Antibody edits against a thioredoxin-like fold protein

The target was a thioredoxin-like fold domain-containing protein from Planctomycetota.

Target sequence: MIIEIFGKQDCKLCESAKKKITHFLQKWDVKGNVQVVFRDMETEEGAAEGDFFDVFEIPSVLLKEDRDSVVARWDGQAPPSDELQRRLCA

Starting antibody Fv, each chain numbered sequentially: VH: DVQLQESGPGLVKPSQSLSLTCTVTGYSLTRNAYANWIRQFPGNKLEWMGYITSKGTTEYNPSLKSRISITRDTSKNQFFLQLNSVTTEDTATYYCAIMSVLGNYWGQGTLVTVSA VL: DIVLTQSPTIMSVSPGEKVTLTCSASSSVLPAYMYWYQQKPGSSPKVWIYSAFNLASGVPARFSGSGSGTSYSLTISSMEAEDAASYFCLQSQEVPWTFGGGTKLELK

In silico complex, binder last:
């Protein structure tokens, strides 16, 4: 499982989303099973990834089975903890 | 640097169509963004008119939906407003604006007066 | 439609005073979709605060944004003469996107 977080460096909501996700992965003891990737929309690579996955708002969080298979997404917010838990701990 | 410039006639007669062009430099319209038309009436009220996205999807203010068309030409990096059947109530300063995760960029605005 | 209400319409403030401008929404708006614009006479609106909390490039650090749900605020910790302008909020969560009516901030 991959959690891809789209954002940029001076985005307070994006930083909050990263901290929240990291905290819950550690709390649920699943951090070793889930790769967390931050995509900086201010870079060419991050912007291209965001364009491909139709990211129009930040933070946007994609839960992926592999690099191309999106299982769930949350745009303009961090995932609610219960939704994220159901998908990672079920 | 991202720059937007509105162009078109400043005077339009009632019942005719208003047509404006937004020319964009420094930001490709193929990048994810909302390319908007926004107008400001006498008295400073702002009204969002509609957008076109990098994917060609449009959304319009329901108050304008039967009269408005927003299109684009990505090869020229331009997008366009057409507003049909204008009245004096359409007299306003018209802005184009790009709203994206990278930034929020506005043109300088162009006054359009609808008068007989 | 989400109606954004800004009050008061005009606010006069002395140099150095703390200023709080409010934007009330008729239904809930996620912070990511709430924007503030500054407009001076003869100029286009300029994004001032994006996604409720983030200062646009070049905006002085005395500005801050706060809020959630139906209540958002723009704060100036210490009023400067150059801050005299009209300020508008915008929600981009739902079509039609809507602006508040604006608050004209004047230097007393």
């Amino acid at each position: 499982m991959i959690i891809e977080i789209f954002g940029k460096q001076d985005c307070k909501l994006c930083e909050s989303a990263k901290k929240k996700i990291t905290h819950f992965l550690q709390k649920w003891d699943v951090k070793g099973n889930v790769q967390v990737v931050f995509r900086d929309m201010e870079t060419e690579e991050g912007a291209a990834e965001g364009d491909f996955f139709d990211v129009f708002e930040i933070p946007s969080v994609l839960l992926k089975e592999d690099r191309d298979s999106v299982v769930a997404r949350w745009d303009g917010q961090a995932p609610p903890s219960d939704e994220l838990q159901r998908r990672l701990c079920a | 640097d991202v720059q937007l410039q509105e162009s078109g006639p400043g005077l339009v007669k009632p019942s005719q169509s208003l047509s404006l062009t937004c020319t964009v430099t420094g930001y490709s319209l193929t990048r994810n963004a909302y390319a908007n038309w926004i107008r400001q009436f006498p008295g400073n009220k702002l009204e969002w008119m509609g957008y076109i996205t990098s994917k060609g999807t449009t959304e319009y203010n329901p108050s304008l939906k039967s009269r408005i068309s927003i299109t684009r030409d990505t090869s020229k990096n331009q997008f366009f407003l057409q507003l049909n059947s204008v009245t004096t109530e359409d007299t306003a300063t018209y802005y184009c604006a790009i709203m994206s995760v990278l930034g929020n960029y506005w043109g300088q605005g162009t006054l359009v007066t609808v008068s007989a | 439609d989400i109606v954004l209400t800004q009050s008061p319409t005009i606010m006069s403030v002395s140099p150095g005073e703390k200023v709080t401008l409010t934007c009330s929404a008729s239904s809930s708006v996620l912070p990511a979709y709430m924007y503030w614009y500054q407009q001076k006479p003869g100029s286009s609106p300029k994004v001032w605060i994006y996604s409720a909390f983030n200062l646009a490039s070049g905006v002085p650090a005395r500005f801050s944004g706060s809020g959630s749900g139906t209540s958002y605020s723009l704060t100036i910790s210490s009023m400067e003469a150059e801050d005299a302008a009209s300020y508008f909020c915008l929600q981009s969560q739902e079509v039609p996107w809507t602006f508040g009516g604006g608050t004209k901030l004047e230097l007393k």

All structures and binding outcomes here came from computation, and none was measured.

The first mutant carried light-chain S51F, in CDR-L2, where serine had only grazed target L13 and I58. In silico, the edit raised affinity, and this became the working design. The phenylalanine settled against I58, probably filling a hydrophobic space that serine left open, although some contacts with target K8, C11 and K12 were lost.

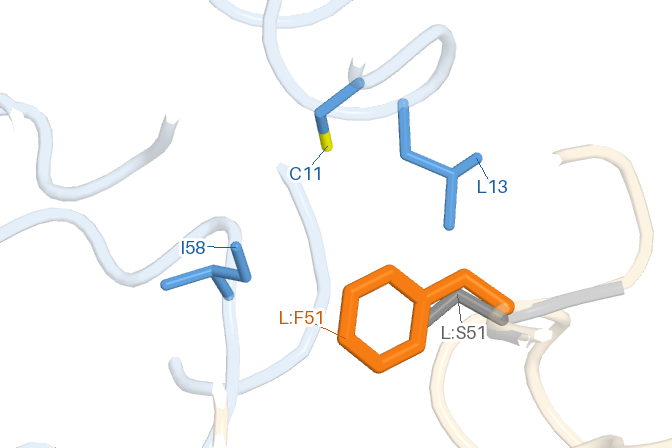
Light-chain S51F near target C11, L13 and I58, with the old side chain gray, the new one orange and target residues blue. Each close-up shows one of several predicted models, with close polar atoms joined by dashes; the discussion ignores those that don't recur across predictions.

Light-chain F51R replaced that ring beside target I58. The edit was predicted to disfavor binding strongly, and F51 stayed. Arginine still touched I58 and formed a salt bridge with target E57, but this apparently could not repay the cost of putting a charge in a hydrophobic site.

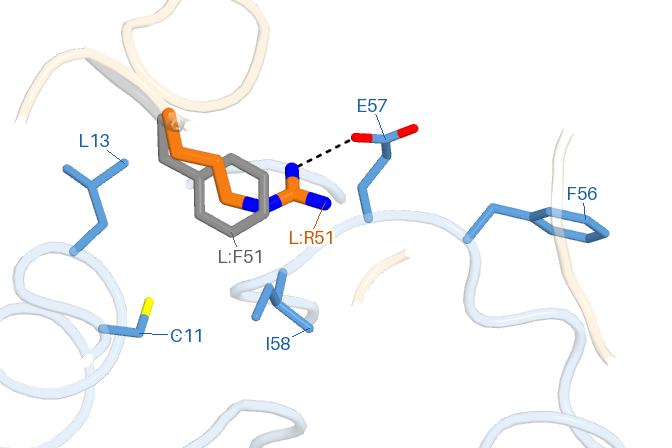
Light-chain F51R with target L13, E57 and I58.

Light-chain F53S changed a CDR-L2 residue that lay against target L13 and hydrogen-bonded to K12 through its own backbone. The mutant's predicted hold was stronger, and the edit was kept. Serine preserved the backbone bond, while light-chain F51 gained contact with target C11 and L13. Removing one ring may have let the other seat better.

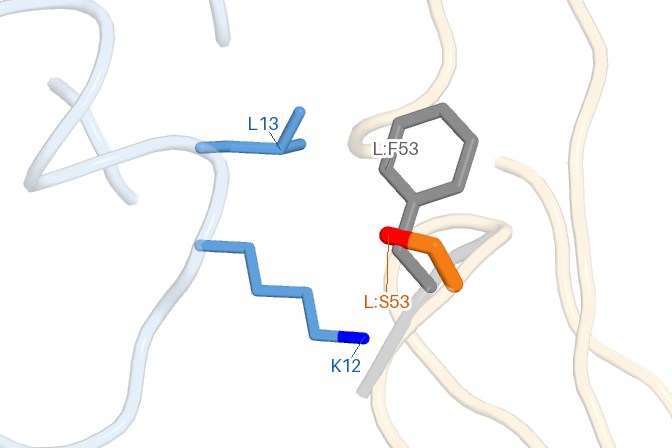
Light-chain F53S beside target K12 and L13.

Heavy-chain Y34N altered a CDR-H1 tyrosine that rested on target F56 and hydrogen-bonded to E57. As a result, much predicted affinity was lost, and the tyrosine was retained. Asparagine scarcely reached F56 and made no bond to E57, suggesting that a small polar residue could not stand in for the ring.

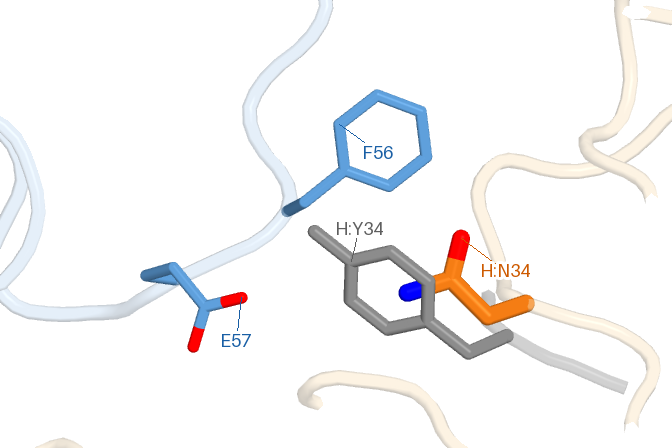
Heavy-chain Y34N with target F56 and E57.

Light-chain A32S added a hydroxyl to a CDR-L1 alanine touching target G76. In silico, affinity fell, so the edit was dropped. Serine hydrogen-bonded to the backbone of target I58 and G76, but light-chain N54 lost its bond to the K12 backbone. The new bonds perhaps failed to compensate for stripping water from the hydroxyl in a snug site.

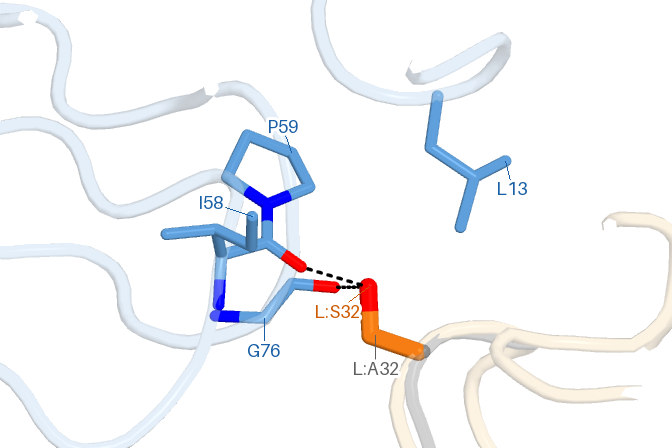
Light-chain A32S near target I58 and G76.

The next mutant combined heavy-chain N32T and T53S. N32, in CDR-H1, had hydrogen-bonded to the target backbone at G50 and V55, bonded to D51 through its own backbone, and touched D51 and F56. T53, in CDR-H2, also touched F56. The pair strongly disfavored predicted binding and was discarded. No reliable bound arrangement emerged, so the contacts offered no explanation, and neither edit could be blamed individually.

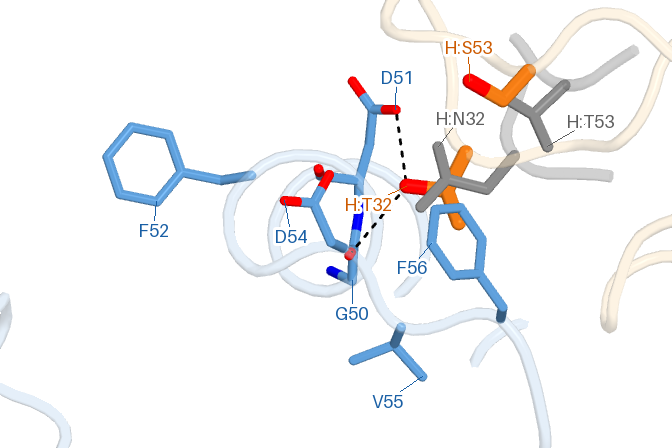
Heavy-chain N32T and T53S with target G50, D51, V55 and F56.

Light-chain Y33R replaced a CDR-L1 tyrosine that contacted target E57 and G76 and hydrogen-bonded to the D75 backbone. The mutant's modelled hold was stronger, and it became the working design. Arginine kept the D75 bond and formed a salt bridge with E57, which lost its bond to heavy-chain Y34. This position probably let a positive charge reach E57 without intruding on the hydrophobic site.

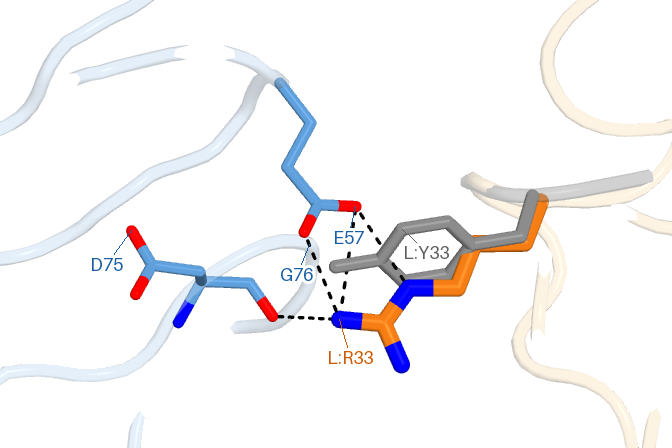
Light-chain Y33R with target E57, D75 and G76.

Light-chain Y50S and N54D came together. Framework residue Y50 had touched and hydrogen-bonded to target K8, while N54, in CDR-L2, touched K12 and bonded to the D10 and K12 backbone. Predicted affinity was gained, and both edits were carried forward. S50 made no lasting target contact, and D54 kept the K12 backbone bond while lying against C11 and K12. Light-chain F51 lost contact with C11. A negative charge may have suited the nearby lysines, but the two edits' contributions could not be separated.

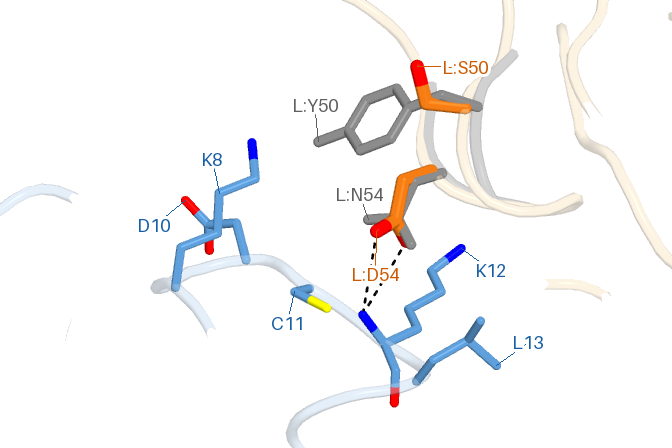
Light-chain Y50S and N54D near target K8, D10, C11 and K12.

Heavy-chain N32Q lengthened the amide that bonded to the target backbone at G50 and V55. In silico, affinity was about the same, and N32 stayed. Glutamine bonded instead to the A47 backbone and to D51, and still touched D51 and F56, apparently an even exchange.

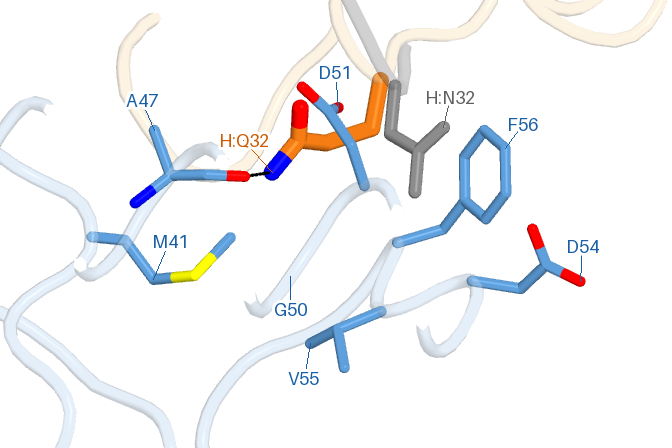
Heavy-chain N32Q with target A47, G50, D51, V55 and F56.

Heavy-chain N32F put a ring in place of the same hydrogen-bonding amide. Its predicted influence on binding was roughly neutral, and it was not adopted. Phenylalanine lay against target M41, A47, D51 and F56, so broader packing seemingly offset the missing side-chain bonds. Like asparagine and glutamine, it bonded to D51 through its backbone.

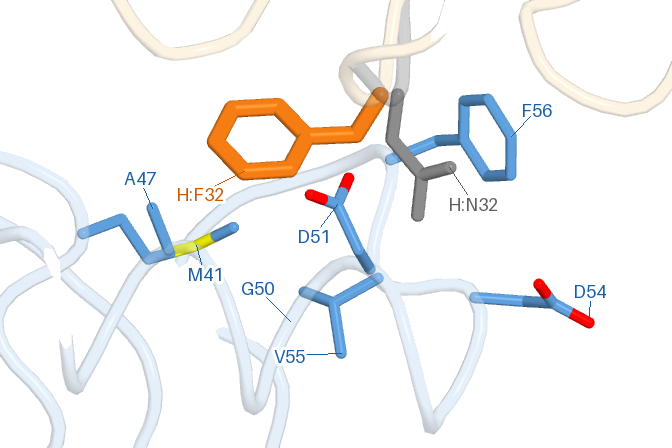
Heavy-chain N32F with target M41, A47, D51 and F56.

Light-chain D54E extended the aspartate that sat against target C11 and K12 and bonded to the K12 backbone. The mutant's predicted hold was weaker, so D54 remained. Glutamate formed a salt bridge with target K8 but gave up those contacts, and light-chain S53 also lost its bond to K12. Close fit to this target loop evidently mattered more than a new ion pair.

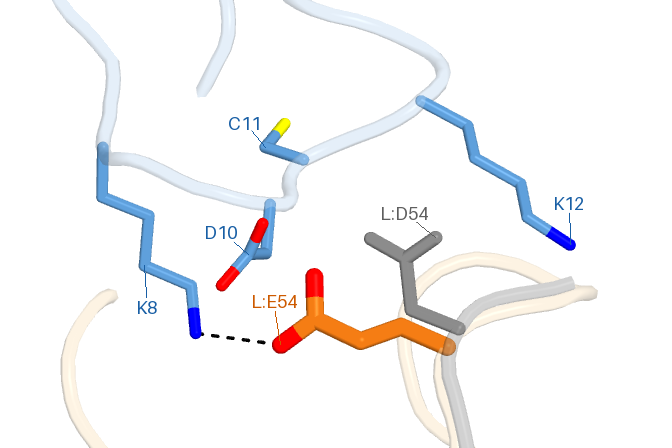
Light-chain D54E near target K8, C11 and K12.

Heavy-chain Y34L was paired with light-chain L30G, in CDR-L1. The tyrosine had rested on target F56, and the leucine on target Q77. Predicted affinity was lost by a wide margin, and neither edit was kept. L34 still touched F56, but G30 had no consistent contact, and light-chain D54 no longer lay against C11 and K12. The missing ring, the lost Q77 contact or a more flexible loop could each have contributed.

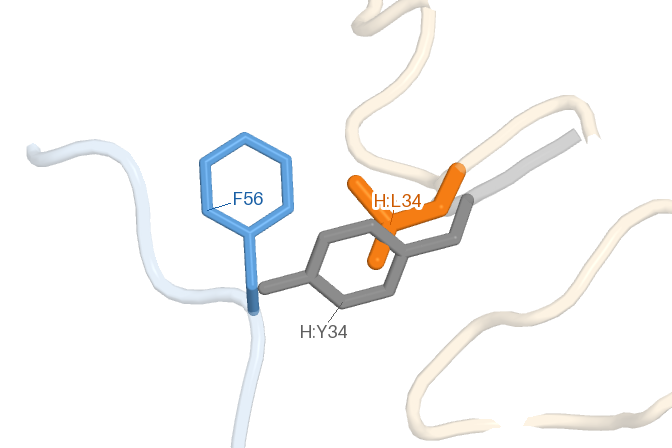
Heavy-chain Y34L beside target F56.

Light-chain A32D returned to the alanine against target G76. In silico, affinity dropped sharply, and alanine was retained. Aspartate still touched G76 but brought its negative charge close to target E57. Repulsion probably added to the cost of a larger polar group here, despite a restored bond between heavy-chain Y34 and E57.

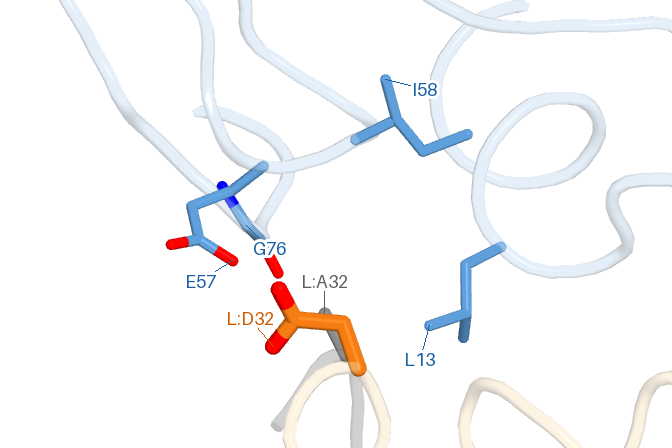
Light-chain A32D with target E57 and G76.

Heavy-chain Y34W enlarged the ring on target F56. The edit had an essentially neutral influence on predicted binding, and tyrosine stayed. Tryptophan contacted both F56 and E57. Taken with Y34N, this suggested that aromatic bulk mattered more than the tyrosine hydroxyl.

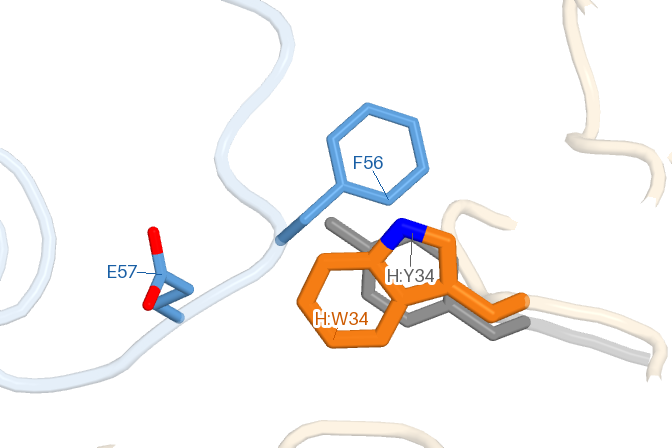
Heavy-chain Y34W with target F56 and E57.

Light-chain F51S and D54S together shortened the residue touching target L13 and I58 and the one touching C11 and K12. The mutant's computed hold was weaker, and it was set aside. Both serines merely brushed the target, and light-chain S53 lost its bond to K12. Reduced contact plausibly explained the decline, in keeping with the earlier S51F result, though neither edit's share was isolated here.

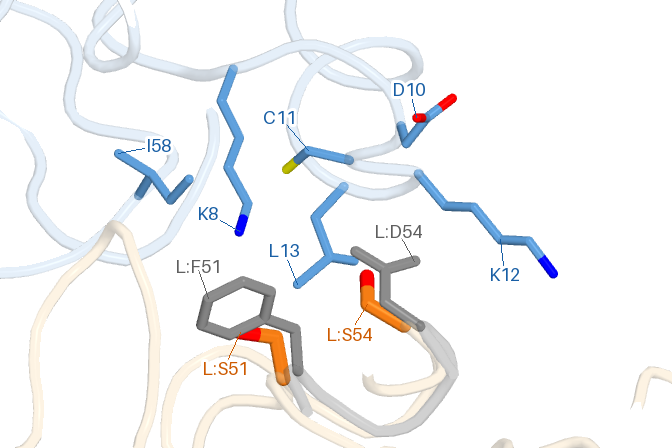
Light-chain F51S and D54S near target C11, K12, L13 and I58.

The best design overall carried light-chain Y33R, Y50S, S51F, F53S and N54D, with the heavy chain unchanged. It was predicted to bind far better than the start, with a confidently modelled interface.

Final sequence: VH: DVQLQESGPGLVKPSQSLSLTCTVTGYSLTRNAYANWIRQFPGNKLEWMGYITSKGTTEYNPSLKSRISITRDTSKNQFFLQLNSVTTEDTATYYCAIMSVLGNYWGQGTLVTVSA VL: DIVLTQSPTIMSVSPGEKVTLTCSASSSVLPARMYWYQQKPGSSPKVWISFASDLASGVPARFSGSGSGTSYSLTISSMEAEDAASYFCLQSQEVPWTFGGGTKLELK

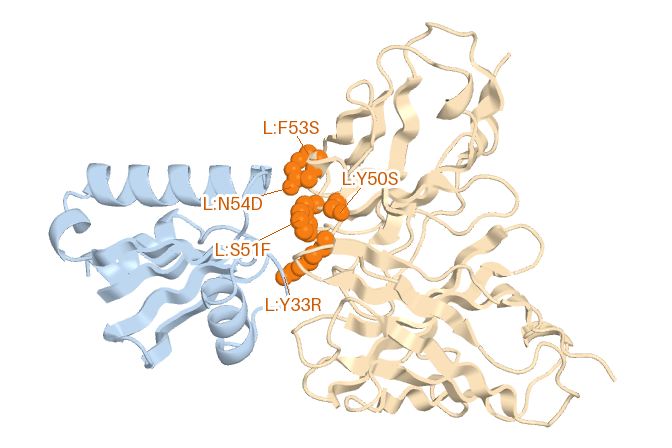
The whole final complex, with the target pale blue, the binder pale orange and the side chains that differ from the start as orange spheres.

On the light chain, the predictions favored a hydrophobic ring at 51 against target L13 and I58, a small neighbor at 53, and arginine at 33 to pair with E57. Alanine suited 32, against target G76. Aspartate at 54, introduced alongside serine at 50, fitted target C11 and K12 better than glutamate did.

On the heavy chain, they favored an aromatic residue at 34 against target F56, while 32 accepted asparagine, glutamine or phenylalanine. Heavy-chain R31 and K55 formed salt bridges with target D51 and D54, and heavy-chain V101 and L102 covered M41, although none of these was varied.

The predictions argued against arginine at light-chain 51, polar or acidic groups at light-chain 32, and a small polar residue at heavy-chain 34. They did not reward a new hydrogen bond or salt bridge that came at the expense of close fit.